Designing a minibinder against a Lar family restriction alleviation protein

The most distinctive residue of this site is an exposed phenylalanine in a loop near the target's amino terminus. It is greasy and aromatic, and much of one end of the binder gathers around it. The target is a restriction alleviation protein of the Lar family, from Maricaulaceae; proteins of this family are known for helping foreign DNA escape the host's restriction enzymes. The binder is a minibinder of 94 residues that meets the target mainly through two helices.

Target sequence: MTIEEFKYMLPCPICGGQFQCGPHRYEGHTLDVYRVHVCGGCELGNHDGWGREHEAKLIALCERNGESIPERLPNGLLPFNPPRRRG

Starting binder sequence: PLIIRIGFVVFIIKTKNGKIYEIVVELKYDEDDPDEYSKALDLELFTGPMLEHLGVEYEFDEENNIFTIKVDSNEMALFIIEIIIEFVKYNLLQ

In silico complex, binder last:
Amino acid sequence: MTIEEFKYMLPCPICGGQFQCGPHRYEGHTLDVYRVHVCGGCELGNHDGWGREHEAKLIALCERNGESIPERLPNGLLPFNPPRRRG
Amino acid sequence: PLIIRIGFVVFIIKTKNGKIYEIVVELKYDEDDPDEYSKALDLELFTGPMLEHLGVEYEFDEENNIFTIKVDSNEMALFIIEIIIEFVKYNLLQ
Repeated sequence: MTIEEFKYMLPCPICGGQFQCGPHRYEGHTLDVYRVHVCGGCELGNHDGWGREHEAKLIALCERNGESIPERLPNGLLPFNPPRRRG
Repeated sequence: PLIIRIGFVVFIIKTKNGKIYEIVVELKYDEDDPDEYSKALDLELFTGPMLEHLGVEYEFDEENNIFTIKVDSNEMALFIIEIIIEFVKYNLLQ
């Protein structure tokens, strides 16, 4: 098997949807505070804040990572990809 | 051992009697550089599941950000190195 034949599909840790991780096509985004890589569908659907159905998972990820729960957006939702604070 | 450096990623390829038995991948990013932090995390979150998908035994040292990958053939070793290098070139060297 060559790298060109190796099509790697991952399940999204938030929604369970499959997305491609190579070769030559790398979908989704890594979220620094939550320390997970989510699919493009999660980004499109939650860009303005995580839907409340996902909130428990995101809070659990913060606790797993030893991170404080991020400050909620003005709309009351957890931010999609909050910046990591060093300090 | 053969050492290959691409950006902040260091490959240490260990051989015995002409055969690769271990690949060490060190993510030597600058912790004070948020871009490098994000890129190192991106590689970590790719590499672990990829190795699991291939059925390859590995350990990840979270404190030092080091993958230690056990391989039983040169063909598998070179395949893994190629996959990781392709990810690095495509996603981390901008």

The phenylalanine is the target's F6. In the starting model the binder's H53, L54, F79 and I83 all touch it, and F79 also reaches the target's M1, T2 and I3. Farther along the first helix, the binder's L45 lies against V36 and H37 of the target, and L41 against T30, D32 and R35. Around these sit polar contacts: the binder's E44 forms a salt bridge with R35, its E31 another with R86, and its Y37 hydrogen bonds to R35 and R84. On the second helix, E86, F87 and Y90 cover the target's H24 and Y26. The structures and the rankings below all come from computation; nothing was measured in the lab.

The first step combined two mutations, F46M/F79L. In the template, F46 on the first helix touched the target's Y8 and C21, while F79 on the second helix covered M1, T2, I3 and F6. The double mutant ranked far lower, so the template was kept. M46 touched C21 and Y26 but no longer Y8, and L79 kept only M1 and I3. Nearby, Y90 lost its contacts with H24. The likely reason is the loss of aromatic surface, though the pair cannot say which position mattered more.

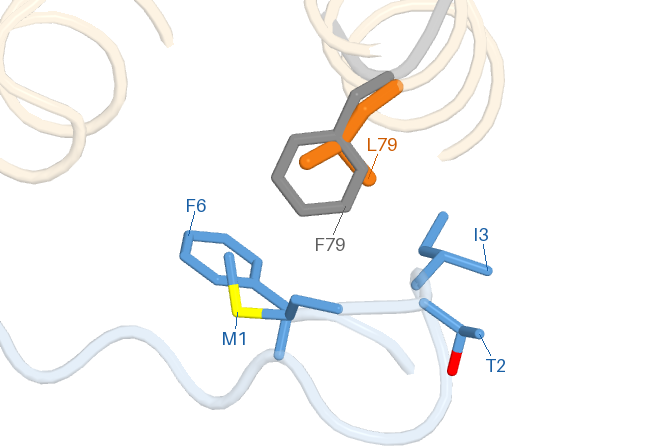
Close-up of F79L, with the old side chain in gray, the new one in orange and the target's M1, T2, I3 and F6 in blue. Throughout, dashed lines are the polar contacts of just the one model drawn; the text goes by what most predictions agree on, which may be fewer bonds.

Next came D42T/I83V. D42, on the first helix, hydrogen bonded to the target's T30 and H37, and I83, on the second, touched I3 and F6. This pair is predicted to improve binding, and it became the new template. T42 kept the hydrogen bond to T30 and gave up the one to H37, while V83 held both of its old contacts. The binder's E31 also gained a backbone hydrogen bond to R84. Perhaps a neutral side chain that can still hydrogen bond suits position 42 better than a charged one, but the two mutations were not separated.

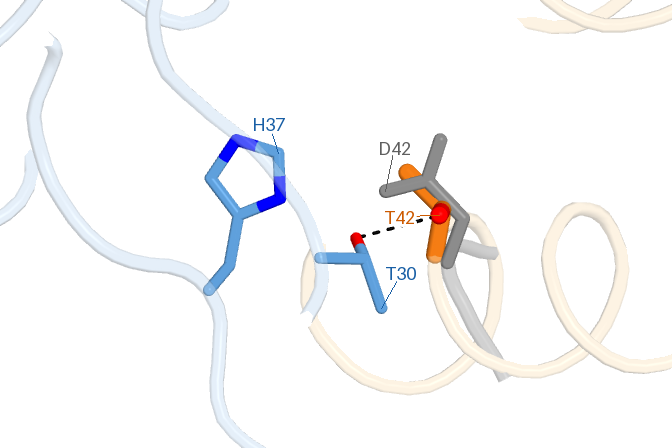
Close-up of D42T with the target's T30 and H37.

The third step was L41F/E86Y. L41 touched the target's T30 and R35. E86 was busier: it touched I3, P23 and Y26 and hydrogen bonded to H24 and Y26. The new pair ranked far lower and was dropped. F41 still reached T30 and R35, but Y86 kept only I3 and H24, with a hydrogen bond to the latter. The salt bridge between the binder's E44 and the target's R35 disappeared too. Larger rings at these two places may have disturbed the polar contacts, and neither mutation can be blamed alone.

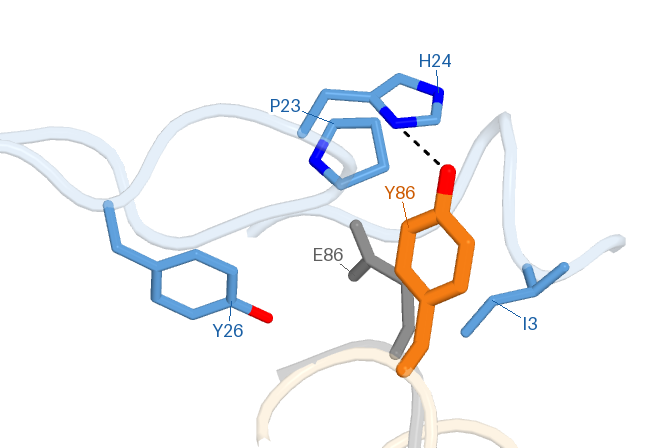
Close-up of E86Y with the target's I3, P23, H24 and Y26.

L41W then tested position 41 by itself, again starting from a leucine in contact with T30 and R35. It is predicted to impair binding, and the template stood. W41 touched R35 but not T30. The E44 salt bridge with R35 was lost again, as was the hydrogen bond from the binder's Y37 to R35. The simplest reading is that tryptophan is too large for this spot.

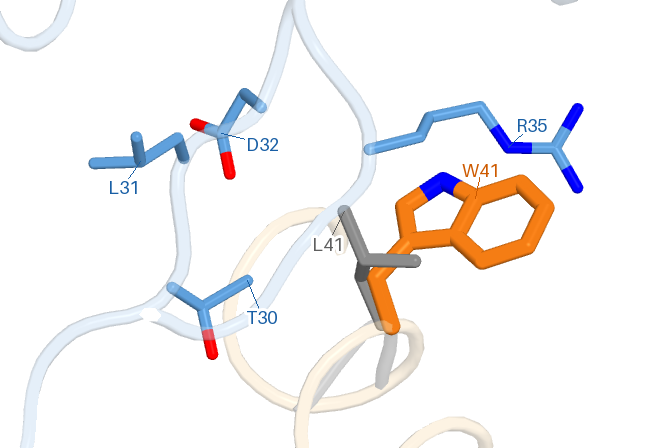
Close-up of L41W with the target's T30, L31, D32 and R35.

V83S was also a single mutation, at a valine on the second helix that touched the target's I3 and F6. The serine version ranked lower, and valine stayed. S83 made only marginal contact with I3 and none with F6. Its neighbors slipped as well: M50 lost F6 and E82 lost I3. A small polar side chain probably offers too little to a greasy patch.

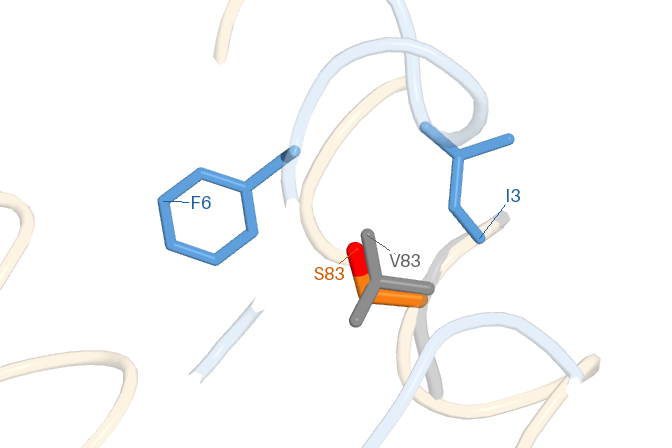
Close-up of V83S with the target's I3 and F6.

Y37P/F79M followed. Y37, on the first helix, touched the target's D32 and R84 and hydrogen bonded to R35; F79 touched M1, T2 and F6. The double mutant ranked far lower and was not carried forward. P37 kept only R84, and M79 only M1. Proline's side chain cannot hydrogen bond, which probably accounts for part of the loss, but F79 changed at the same time and the shares are unknown.

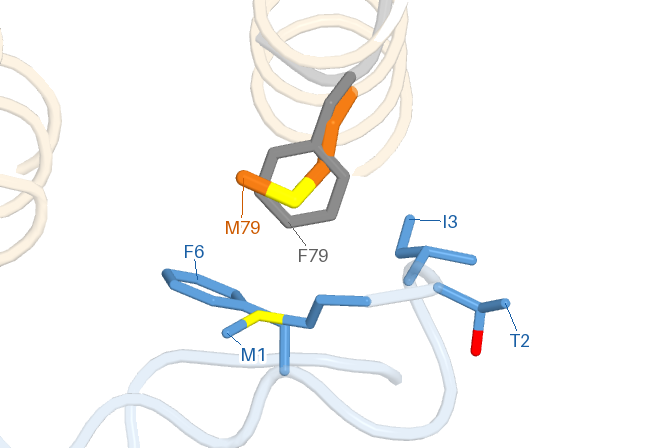
Close-up of F79M with the target's M1, T2, I3 and F6.

In L45M/F87K, the first mutation replaced a leucine lying against the target's V36 and H37, and the second a phenylalanine lying against Y26. The result was again a far lower rank, and the template was unchanged. Yet M45 still touched V36 and H37, and K87 still touched Y26. Some neighboring contacts were lost, including P49 with L10 and Y90 with H24, while E86 gained one with H24. The contacts do not fully explain so large a drop; swapping an aromatic ring for a positive charge at 87 is one possible cause.

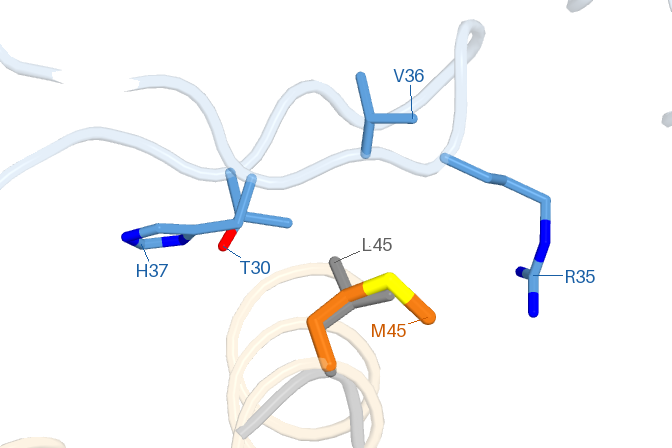
Close-up of L45M with the target's T30, R35, V36 and H37.

The next pair, T42Y/L45A, sat entirely on the first helix. T42 hydrogen bonded to the target's T30, and L45 touched V36 and H37. This version is predicted to impair binding, so both original residues remained. Y42 touched T30 and H37 but lost the hydrogen bond, and A45 had only slight contact with L10 and H37. Alanine is probably too small to cover this strand, although the tyrosine may have contributed.

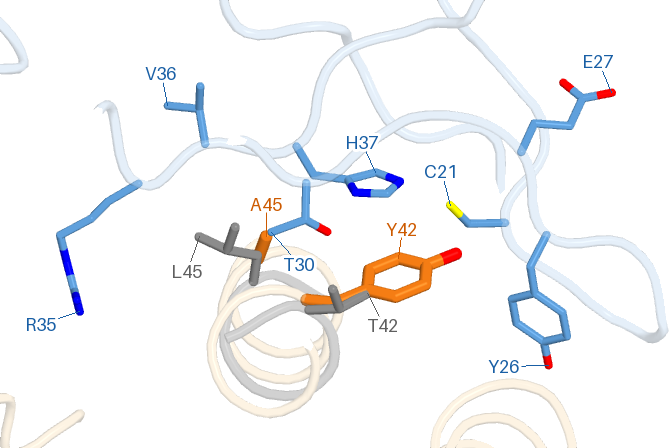
Close-up of T42Y and L45A with the target's C21, Y26, E27, T30, R35, V36 and H37.

D32A/T42I changed the binder's own D32, a loop residue with no steady contact to the target, and T42, with its hydrogen bond to the target's T30. The pair ranked far lower and was discarded. A32 also made no steady contact. I42 touched T30 and H37, but its side chain cannot hydrogen bond, which may be part of the cost. The size of the drop is not obvious from the contacts, and the role of the binder's D32 remains open.

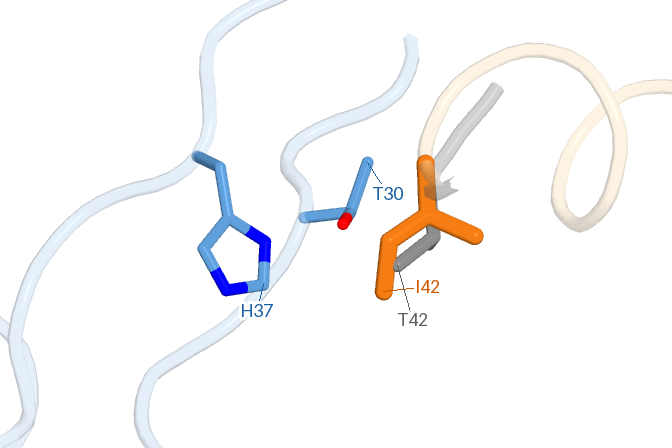
Close-up of T42I with the target's T30 and H37.

H53L was a single mutation on the first helix, where H53 touched the target's F6 and Y8. It ranked higher and became the template. L53 touched the same two residues. Around it the picture was mixed: P49 and M50 lost their backbone hydrogen bonds to Y8, while F46 gained contacts with F19, Y26 and H37. A nonpolar side chain probably suits these two aromatic neighbors better than histidine does.

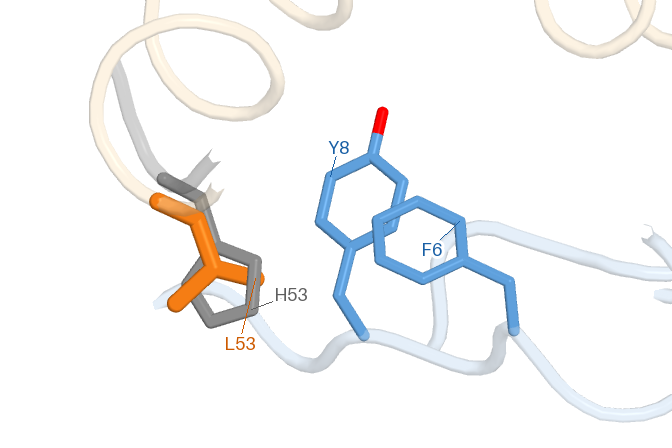
Close-up of H53L with the target's F6 and Y8.

L45M then returned, this time with Y90D. L45 again lay against the target's V36 and H37, while Y90, on the second helix, touched H24 and Y26 and hydrogen bonded to the backbone of H24. The combination is predicted to improve binding, and it was carried forward. M45 touched R35 as well as V36 and H37, and its backbone hydrogen bonded to Y26. D90 gave up Y26 but kept H24, now with a hydrogen bond to it. A compact acidic group may suit the histidine, though the credit cannot be divided. The result does show that methionine at 45 can belong to a better design, despite the poor showing beside F87K.

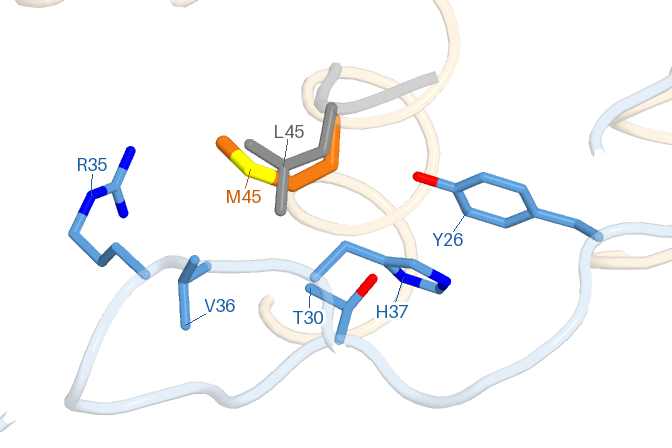
Close-up of L45M with the target's Y26, T30, R35, V36 and H37.

Y29A/Y37E came next. Y29, in a loop, had only slight contact with the target's R84. Y37 touched D32 and R84 and hydrogen bonded to R35 and to the backbone of D32. The double mutant ranked lower, and both tyrosines stayed. A29 had no steady contact, and E37 kept only a slight one with R84. A negative charge near the target's D32 is probably unwelcome, and the ring's contacts were lost as well.

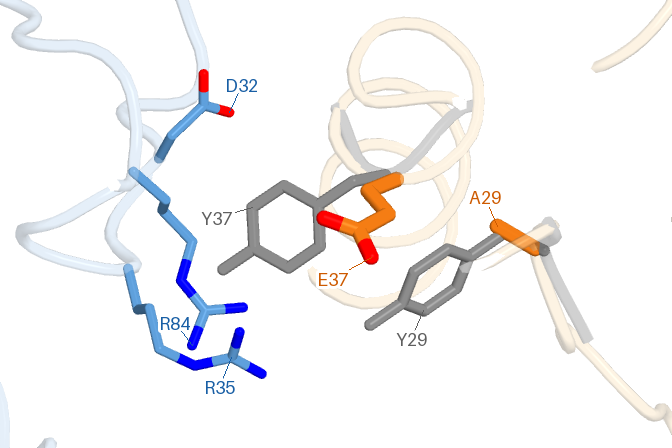
Close-up of Y37E and Y29A with the target's D32, R35 and R84.

E31D shortened an acidic loop residue that formed a salt bridge with the target's R84. The prediction hardly moved, and the template kept its glutamate. D31 formed the same salt bridge, so the negative charge seems to matter more here than the length of the side chain.

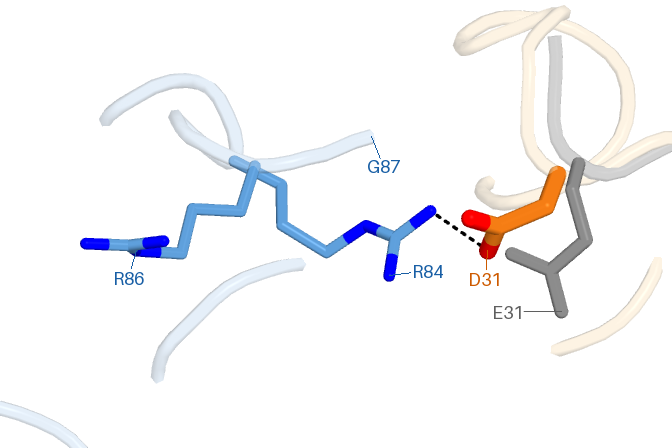
Close-up of E31D with the target's R84, R86 and G87.

L41T/F87Y altered both helices. L41 touched the target's T30, D32 and R35, and F87 touched P23 and Y26. This pair ranked far lower and was rejected. Neither new side chain was placed reliably in the model, so there are no new contacts to interpret. Threonine offers less nonpolar surface than leucine, which may have hurt, but the tyrosine's share is unknown.

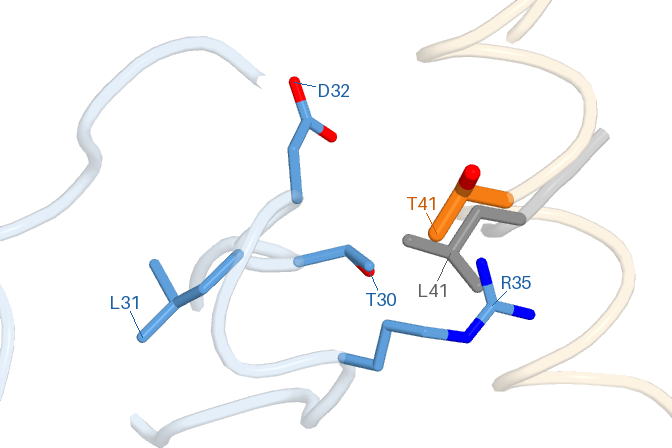
Close-up of L41T with the target's T30, L31, D32 and R35.

V83F tried a large ring where valine touched the target's I3, F6 and P23. It is predicted to impair binding, and valine was retained. F83 reached I3, F6 and Y8 but lost P23. Elsewhere, M45 lost its backbone hydrogen bond to Y26, while T42 regained its hydrogen bond to T30. The phenylalanine is probably too bulky for a place that valine fills well.

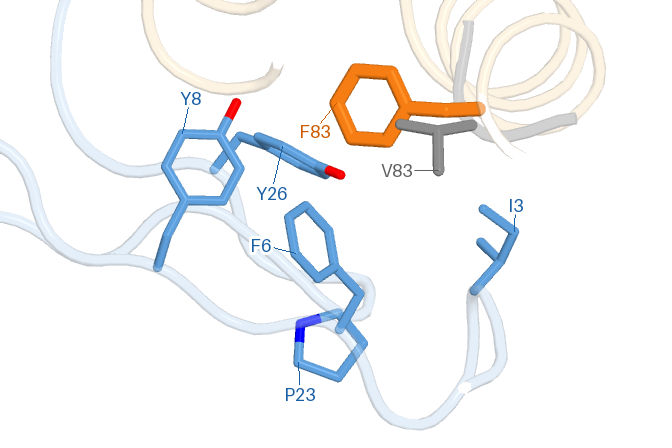
Close-up of V83F with the target's I3, F6, Y8, P23 and Y26.

E82N replaced a charged residue on the second helix that touched the target's I3. It made no real difference to the ranking, and the template was left alone. N82 touched I3 just as E82 had, which suggests that the charge adds little here.

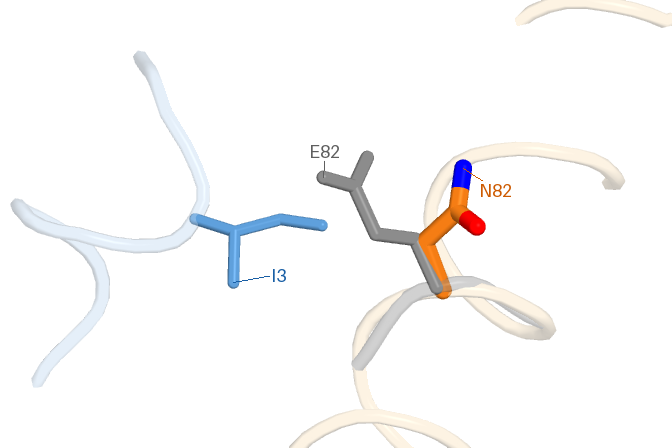
Close-up of E82N with the target's I3.

The best design is therefore the one that came out of the L45M/Y90D step. It differs from the start by D42T, L45M, H53L, I83V and Y90D, and it ranks far higher than the start.

Final binder sequence: PLIIRIGFVVFIIKTKNGKIYEIVVELKYDEDDPDEYSKALTLEMFTGPMLELLGVEYEFDEENNIFTIKVDSNEMALFIIEVIIEFVKDNLLQ

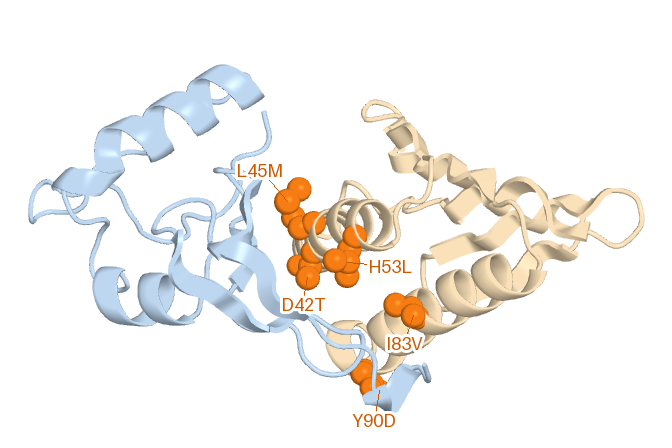
The whole final complex, with the target in pale blue, the binder in pale orange and the side chains that differ from the start as orange spheres.

Taken together, the predictions favor a binder that is greasy around the target's F6 and polar toward its edges. Near I3 and F6, position 83 wants a medium-sized nonpolar side chain: valine served well, while serine and phenylalanine each ranked lower on their own. Leucine at 53 suits F6 and Y8. Phenylalanine at 79 looks worth keeping, since leucine and methionine both appeared in much poorer designs, though always with a second mutation.

Along the strand that carries R35, V36 and H37, leucine is the best residue tried at 41. Tryptophan was worse by itself, and phenylalanine and threonine fared badly in pairs. Position 45 wants a longer nonpolar side chain, leucine or methionine, rather than alanine. Threonine at 42 did better than the tyrosine or isoleucine tried there, again only in combinations.

At the edges, the target's arginines favor an acidic residue at 31, of either length, and tyrosine at 37, where proline and glutamate both came with losses. Toward H24 and Y26, aspartate at 90 and phenylalanine at 87 are the favored choices, with the caveat that neither position was tested alone. The things to avoid are oversized rings at 41 and 83, small or polar side chains against the greasy patch, and a negative charge at 37, close to the target's D32.